Client: A tryptophan sits in a loop of my target, a DUF7448 domain-containing protein, next to an acidic helix. I have a nanobody designed against that site.

Target sequence: MKYAEDYSWRIHGGRDVIMSSLVGHTIVAIDTDDAKRNIWFTLEGGEILRMFHDQDCCESVYIESIVGNLTDLLGTPLLVAEVVSWADGQDGVPPPILPRRESWMDDEDYADHCTYAVESYRWTFYKFATIRGYVDIRWYGTSNGYYGEGVDLRHINIDEEEGED

Starting nanobody: QVQLVESGGGLVQAGGSLRLSCAASRSVVILLRVGWYRQAPGKQRELVADISFRGTTNYADSVKGRFTIARDNAKNTAYLQMNSLKPEDTAVYYCNAKHVYAPLEDLWGQGTQVTVSS

Computed backbone of the complex, before any changes:
Amino acid sequence: MKYAEDYSWRIHGGRDVIMSSLVGHTIVAIDTDDAKRNIWFTLEGGEILRMFHDQDCCESVYIESIVGNLTDLLGTPLLVAEVVSWADGQDGVPPPILPRRESWMDDEDYADHCTYAVESYRWTFYKFATIRGYVDIRWYGTSNGYYGEGVDLRHINIDEEEGED
Amino acid sequence: QVQLVESGGGLVQAGGSLRLSCAASRSVVILLRVGWYRQAPGKQRELVADISFRGTTNYADSVKGRFTIARDNAKNTAYLQMNSLKPEDTAVYYCNAKHVYAPLEDLWGQGTQVTVSS
């Protein structure tokens, strides 16, 4: 695999994977969390990749949906590994998600929530394919406009496999 | 992470007054509804007052006419003015805020003790 350059502003560890370098690698396991904030990929070579948002203060980033069957990615080499992202105001950005009305909200509360919840947003789609099928992992992020809404894919056990980084 | 910080609690004689403050630890957070809850020992936490982003207020019957909630959105701060305090008002007072960022999680303060002596 190939890796992006390390940046001093990074909060969490691991190495950012260059998406195109995943083509030809075989995933053998995929794990998710109930909070929809992580996916872990175990590669045939023992590499563990973590897809997540590197959380700071004042943003919310989560997996909104997965189109396709994740099991179609297992046991055969990747043919496609791509990422596309859009922020509010960019051409082609998918529409924002209006928040659900909670039981404590009156009409005023809900109107104010809708106004601020879609003020700054980002979609990030991770696109994978094998001979078995195509999977699109769709992340949605919102913030107050001052925090990042992006998603990373990092090789988190690189030091255990290759010694010193 | 955003935290709510309460201040203004303490010991006061019955009939006295206290003013509680609740401030967000980060100035750029958007708080929707902000409220005060209280919990006396052995009792369940109860709503005292809350205030919407636009200033619409709601009060528990036990505090109407004695307590006033207000907010300053520029400072991300809410205030609870407590007048004509009674021994029954003795409790730990918690600030709560609903904030915009999903999931729509409540922010809670650590609590401030209010003790009203007779």
């Amino acid at each position: 695999m190939k890796y992006a350059e390390d940046y001093s502003w990074r909060i969490h560890g691991g190495r950012d994977v260059i998406m195109s370098s995943l083509v030809g690698h075989t995933i053998v396991a995929i794990d998710t969390d109930d909070a929809k904030r992580n996916i872990w990929f175990t590669l045939e070579g023992g590499e563990i990749l973590r897809m997540f948002h590197d959380q700071d203060c004042c943003e919310s980033v989560y997996i909104e949906s997965i189109v396709g069957n994740l099991t179609d990615l297992l046991g055969t080499p990747l043919l496609v590994a791509e990422v596309v992202s859009w922020a509010d105001g960019q051409d082609g950005v998918p529409p924002p998600i209006l928040p659900r009305r909670e039981s404590w909200m009156d009409d005023e509360d809900y109107a104010d929530h809708c106004t601020y919840a879609v003020e700054s947003y980002r979609w990030t789609f991770y696109k994978f394919a094998t001979i078995r099928g195509y999977v699109d992992i769709r992340w949605y992020g919102t913030s107050n406009g001052y925090y990042g809404e992006g998603v990373d894919l990092r090789h988190i056990n690189i030091d255990e496999e290759e010694g010193e980084d | 992470q955003v935290q709510l910080v309460e201040s203004g609690g303490g010991l006061v004689q019955a009939g006295g007054s206290l003013r509680l403050s609740c401030a967000a630890s980060r100035s750029v957070v958007i708080l929707l509804r902000v409220g005060w809850y209280r919990q006396a020992p052995g009792k369940q936490r109860e709503l005292v007052a809350d205030i919407s982003f636009r200033g619409t207020t709601n009060y528990a019957d036990s505090v109407k006419g004695r307590f006033t909630i207000a907010r300053d959105n520029a400072k991300n701060t809410a205030y609870l003015q407590m007048n004509s305090l009674k021994p029954e008002d003795t409790a730990v007072y918690y600030c709560n805020a609903k904030h915009v960022y999903a999931p729509l999680e409540d922010l809670w303060g650590q609590g401030t003790q209010v003790t009203v002596s007779s």

Consultant: That is the target's Trp104, numbering each chain sequentially rather than by an antibody scheme. All structures and changes in binding here are computed, not measured.

Client: The first trial makes two mutations in the nanobody, Val28→Gly in CDR1 and Tyr101→Trp in CDR3. How does it fare?

Consultant: It ranks higher, and both carry forward. Gly28 keeps the backbone hydrogen bond to the target's Asn144 but gives up packing on Tyr146. The broader ring of Trp101 retains the target's Cys58, Ser143 and Asn144 and adds Glu59, Ser60 and Thr142. That may help, though neither mutation is isolated.

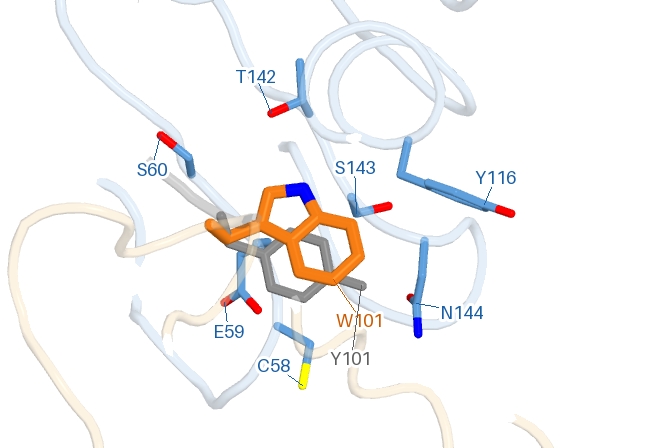
Tyr101→Trp near the target's Cys58, Glu59 and Ser60, with the old side chain gray, the new one orange and target residues blue. These views use one predicted model apiece and draw its polar contacts as dashes; the text counts only contacts that most of the models share.

Client: Building on that, Thr56→Ile in CDR2 with Trp101→Leu?

Consultant: The modelled interaction gets weaker. Isoleucine lacks the hydroxyl that bonds to the target's Glu108, Leu101 holds none of the tryptophan's contacts, and the nanobody shifts position.

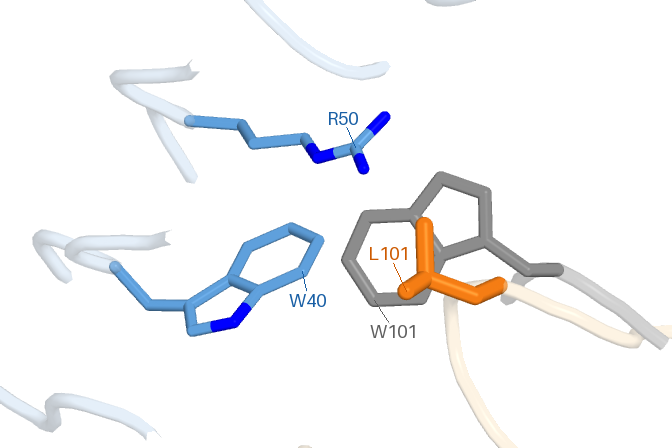
Trp101→Leu, with the old binder laid onto the new pose and the target's Trp40 and Arg50 drawn.

Client: And His99→Pro in CDR3?

Consultant: It is predicted to bind better and is kept. Histidine only grazes the target's Cys57, and proline has no lasting contact. Nearby, however, Val100 gains packing on the target's His113, and Pro103 on its Trp104 and Met105, while Trp101 loses some reach. Proline may stiffen the loop in a useful shape.

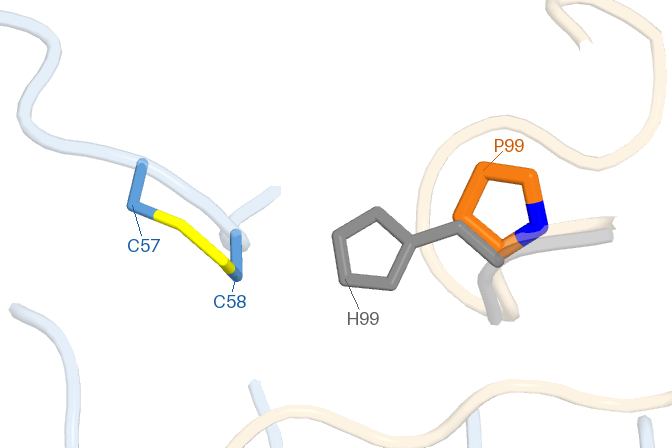
His99→Pro with the target's Cys57 and Cys58.

Client: What about Arg33→His in CDR1 with Leu104→Lys in CDR3?

Consultant: That ranks lower. His33 still rests on the target's Trp104, but one hydrogen bond to Asp109 replaces salt bridges to Asp106 and Asp109. Lys104 hardly reaches the target's Glu102, where leucine packs. Short, mostly neutral histidine plausibly suits this acidic patch less well.

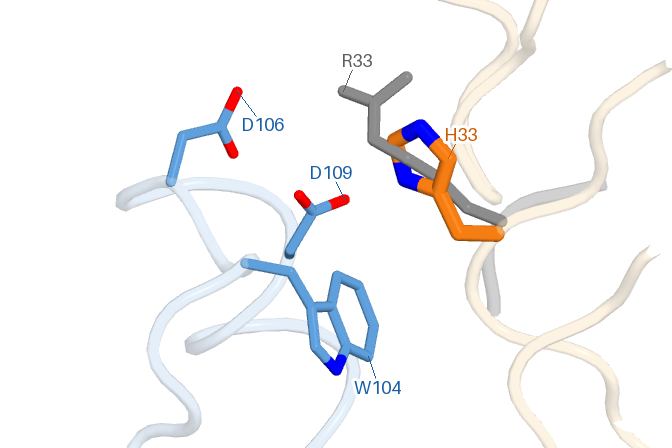
Arg33→His beside the target's Trp104, Asp106 and Asp109.

Client: Arg26→Tyr in CDR1 with Val100→Leu in CDR3?

Consultant: The pair is predicted to destabilize the complex greatly. Tyr26 packs on the target's Tyr147, abandoning arginine's salt bridge to Asp56 and contact with Cys57. Leu100 gains a backbone hydrogen bond to the target's His113 but loses Ala117. The nanobody's Ser27 and Pro103 also lose backbone bonds.

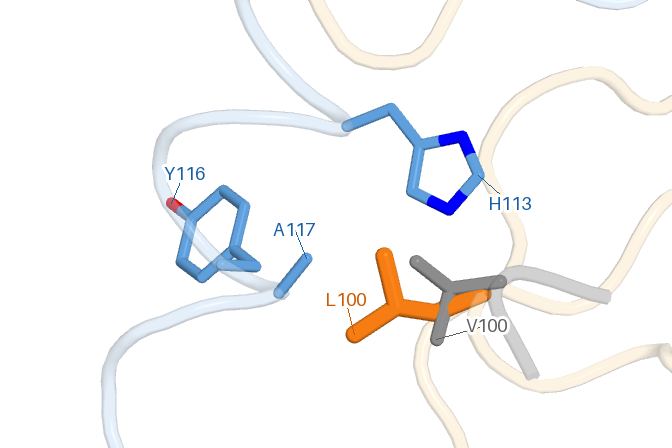
Val100→Leu against the target's His113, Tyr116 and Ala117.

Client: Gly28→Ala, Val100→Phe and Pro103→Arg together?

Consultant: They rank far lower, with no reliable placement of the nanobody. Beforehand, Gly28 bonds to the target's Asn144, Val100 packs on its helix, and Pro103 nestles against its Trp104 loop. Every replacement is larger, so crowding is possible, but there are no dependable new contacts to judge by.

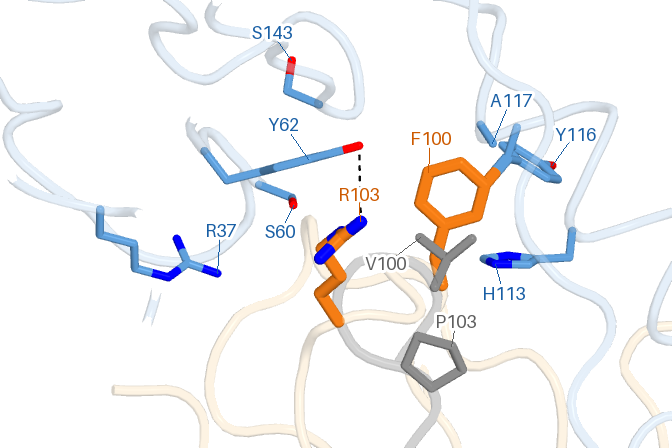
Val100→Phe and Pro103→Arg, with target residues including Tyr62, His113 and Tyr116.

Client: Val29→Leu alone, in CDR1?

Consultant: It is predicted to bind worse. Leucine keeps the target's Cys58 and adds Cys57, but elsewhere Pro103 loses its backbone bond to the target's Trp104, and Phe53 its packing on Asp112. Despite other gains, the longer side chain may nudge the interface out of alignment.

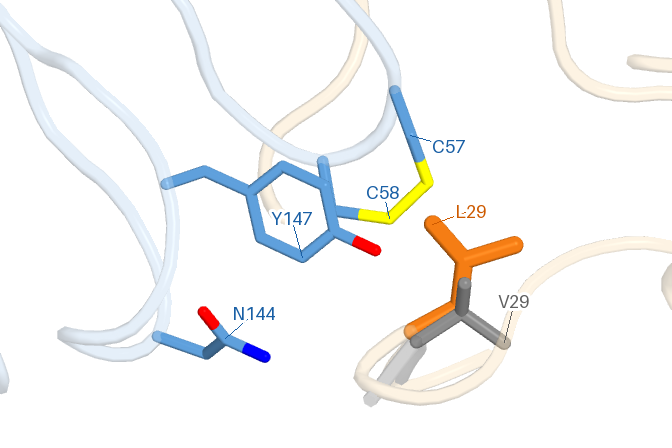
Val29→Leu near the target's Cys57 and Cys58.

Client: Ile30→His in CDR1, with Trp101→Tyr and Pro103→Arg?

Consultant: The modelled interaction gets much weaker. His30 stays on the target's Tyr116 and adds a hydrogen bond to Glu119, while Tyr101 keeps Cys58. Arg103, though, merely brushes the target's Ser60 and Tyr62, giving up proline's hold on Glu102, Trp104, Met105 and His113. That loss is the likeliest cause.

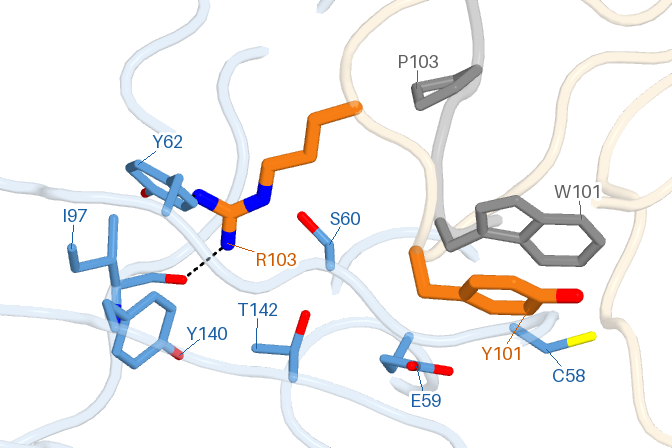
Trp101→Tyr and Pro103→Arg near the target's Cys58, Ser60 and Tyr62.

Client: Ile30→Leu, plus Ser52→Tyr and Arg54→Tyr in CDR2?

Consultant: This ranks far lower, and its position on the target is uncertain. The mutations alter Ile30's fit on the target's Tyr116 and put bulky neutral rings where Ser52 bonds to Glu108 and Arg54 pairs with Asp112. Either bulk or lost charge could matter.

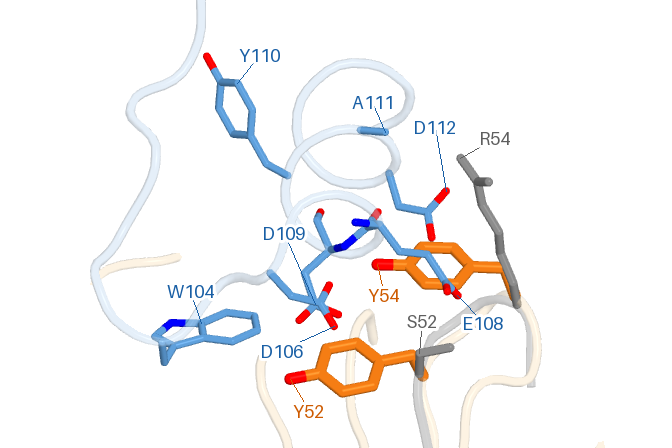
Ser52→Tyr and Arg54→Tyr laid onto the earlier design's pose, near the target's Glu108 and Asp112.

Client: Ser27→Asn in CDR1 with Arg54→Val?

Consultant: Predicted binding is far worse, again without a trustworthy pose. Ser27 bonds to the target's Tyr147 through backbone, which asparagine could also do. Valine cannot replace arginine's salt bridge to the target's Asp112, making it the stronger suspect.

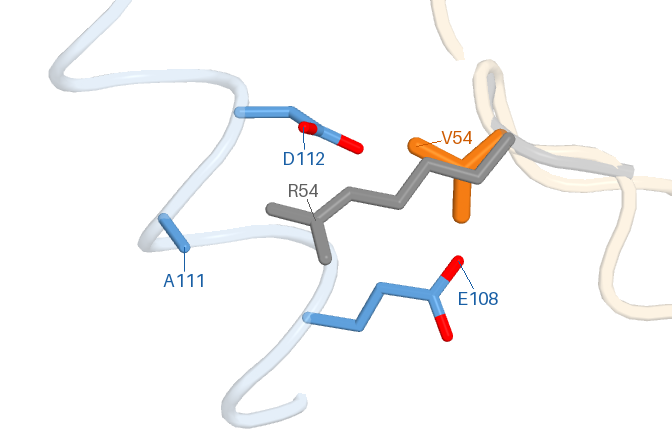
Arg54→Val laid onto the earlier design's pose, with the target's Glu108, Ala111 and Asp112.

Client: Ser27→Arg by itself?

Consultant: It ranks about the same and is not kept. The backbone bond to the target's Tyr147 survives, so the side chain seems to matter little.

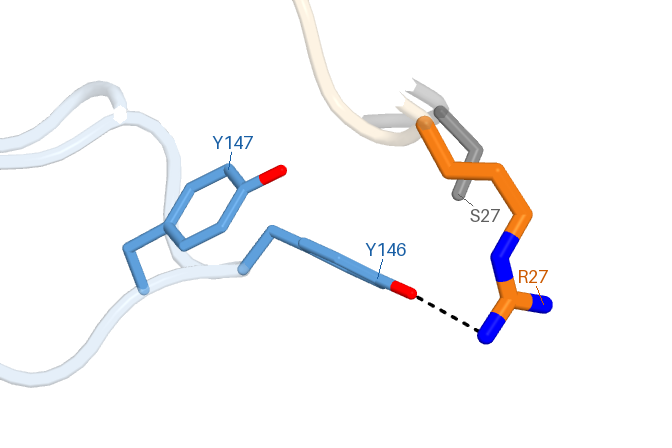
Ser27→Arg beside the target's Tyr146 and Tyr147.

Client: Pro103→Gly?

Consultant: That is predicted to destabilize the complex. Glycine retains neither proline's packing on the target's Glu102, Trp104, Met105 and His113 nor its backbone bond to Trp104. The ring probably supplies both contact surface and rigidity.

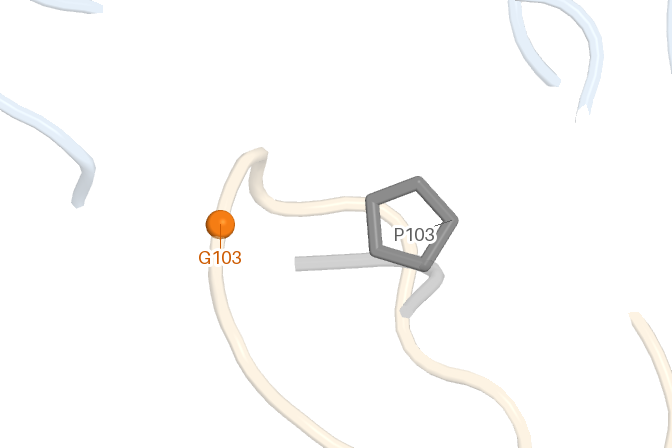
Pro103→Gly, with the old binder laid onto the new pose and no target residue close enough to draw.

Client: Ser52→Ala?

Consultant: The modelled interaction is essentially unchanged, so serine stays. Alanine loses the hydrogen bond to the target's Glu108 and only skims it and Asp109. That bond appears dispensable.

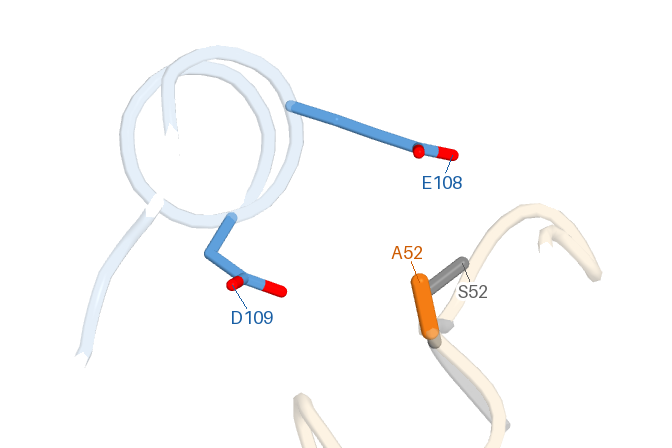
Ser52→Ala near the target's Glu108 and Asp109.

Client: Phe53→Val in CDR2, with Val100→Leu and Leu104→Gly?

Consultant: This ranks higher and becomes the best design so far. Val53 keeps the target's Asp112 and Tyr116, Leu100 packs only on Tyr116, and Gly104 scarcely meets Glu102. Elsewhere Ile30 reaches the target's Asn144 and Arg54 regains a salt bridge to Glu108, while some packing is lost. The contacts don't clearly explain the gain. Still, Leu100 is tolerated here, casting suspicion on Arg26→Tyr in the earlier pair.

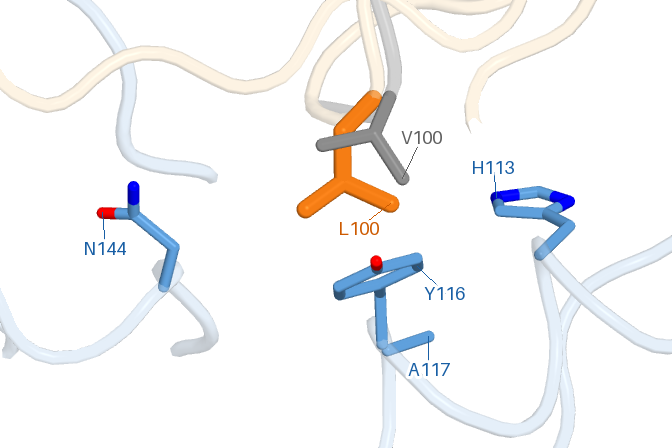
Val100→Leu with the target's His113, Tyr116, Ala117 and Asn144.

Client: From there, Ser27→Arg, Ser52→Tyr and, in CDR3, Lys98→Arg?

Consultant: It is predicted to bind far worse, with no dependable pose. Before mutation, Ser27 bonds to the target's Tyr146 and Tyr147, Ser52 to Glu108, and Lys98 packs on Trp104. Arg27 is harmless alone in the earlier design, whereas both Tyr52 variants lose their pose. Crowding at 52 is plausible, but Arg98 may contribute.

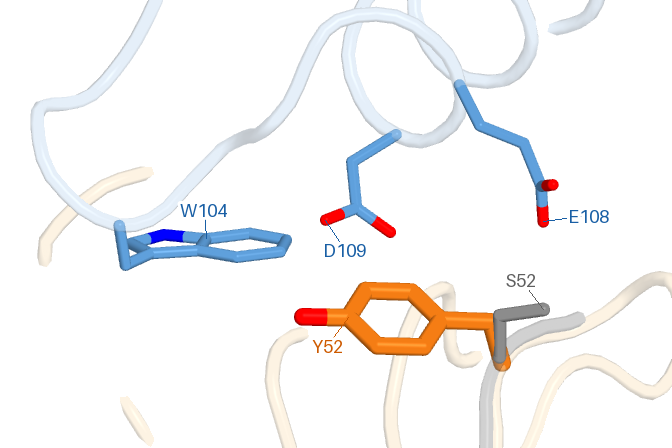
Ser52→Tyr laid onto the earlier design's pose, by the target's Trp104, Glu108 and Asp109.

Client: Pro103→Tyr?

Consultant: The modelled interaction gets weaker. Tyrosine makes no stable contact, losing the target's Glu102, Met105 and His113 and the backbone bond to Trp104. With glycine also ranking lower, proline's shape seems more important than size.

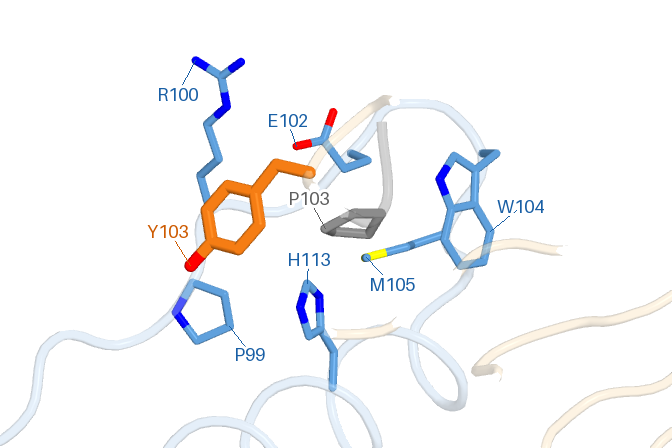
Pro103→Tyr near the target's Glu102, Trp104, Met105 and His113.

Client: Ser27→Glu with Gly104→Leu?

Consultant: The ranking barely moves, and neither is kept. Glu27 preserves the bonds to the target's Tyr146 and Tyr147 and adds packing on Tyr146. Leu104 restores packing on the target's Glu102. These extra contacts bring no evident benefit.

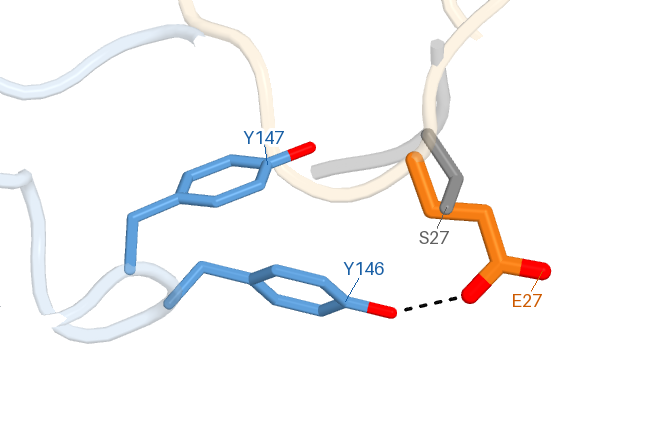
Ser27→Glu beside the target's Tyr146 and Tyr147.

Client: Which design is best overall?

Consultant: The one carrying Val28→Gly, Phe53→Val, His99→Pro, Val100→Leu, Tyr101→Trp and Leu104→Gly. It ranks far higher than the start, with moderate confidence in its predicted interface.

Final nanobody: QVQLVESGGGLVQAGGSLRLSCAASRSGVILLRVGWYRQAPGKQRELVADISVRGTTNYADSVKGRFTIARDNAKNTAYLQMNSLKPEDTAVYYCNAKPLWAPGEDLWGQGTQVTVSS

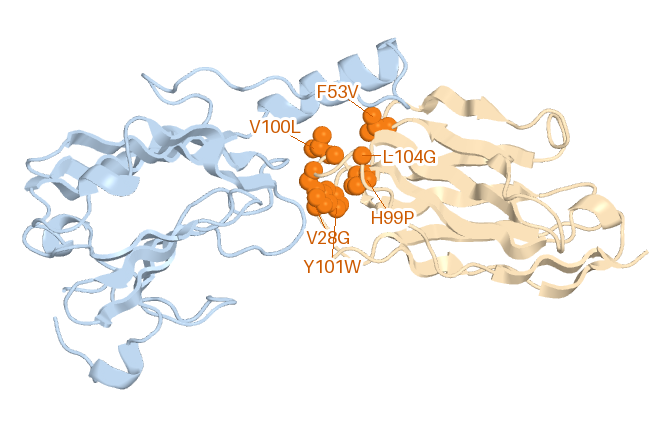
The final complex, with the target pale blue, the binder pale orange and side chains that differ from the start as orange spheres.

Client: So what does this target want from a binder?

Consultant: The predictions favor arginines facing its acidic residues: the nanobody's Arg26 at Asp56, Arg33 at Asp109, and Arg54 at Glu108 and Asp112, though each is only ever replaced alongside other mutations. The target's Trp104 takes packing from the nanobody's Leu32, Arg33 and Lys98, and a backbone bond from Pro103. Single mutations support proline at both 99 and 103.

Aliphatic side chains at nanobody positions 30, 53 and 100 cover the target's Tyr116, while Val29 and a broad ring at 101 meet its Cys58. Positions 27 and 28 bond through backbone to the target's Tyr147 and Asn144, and 27 tolerates either charge. The predictions favor keeping 52 small, and they count against enlarging Val29, replacing Pro103 or removing those arginines.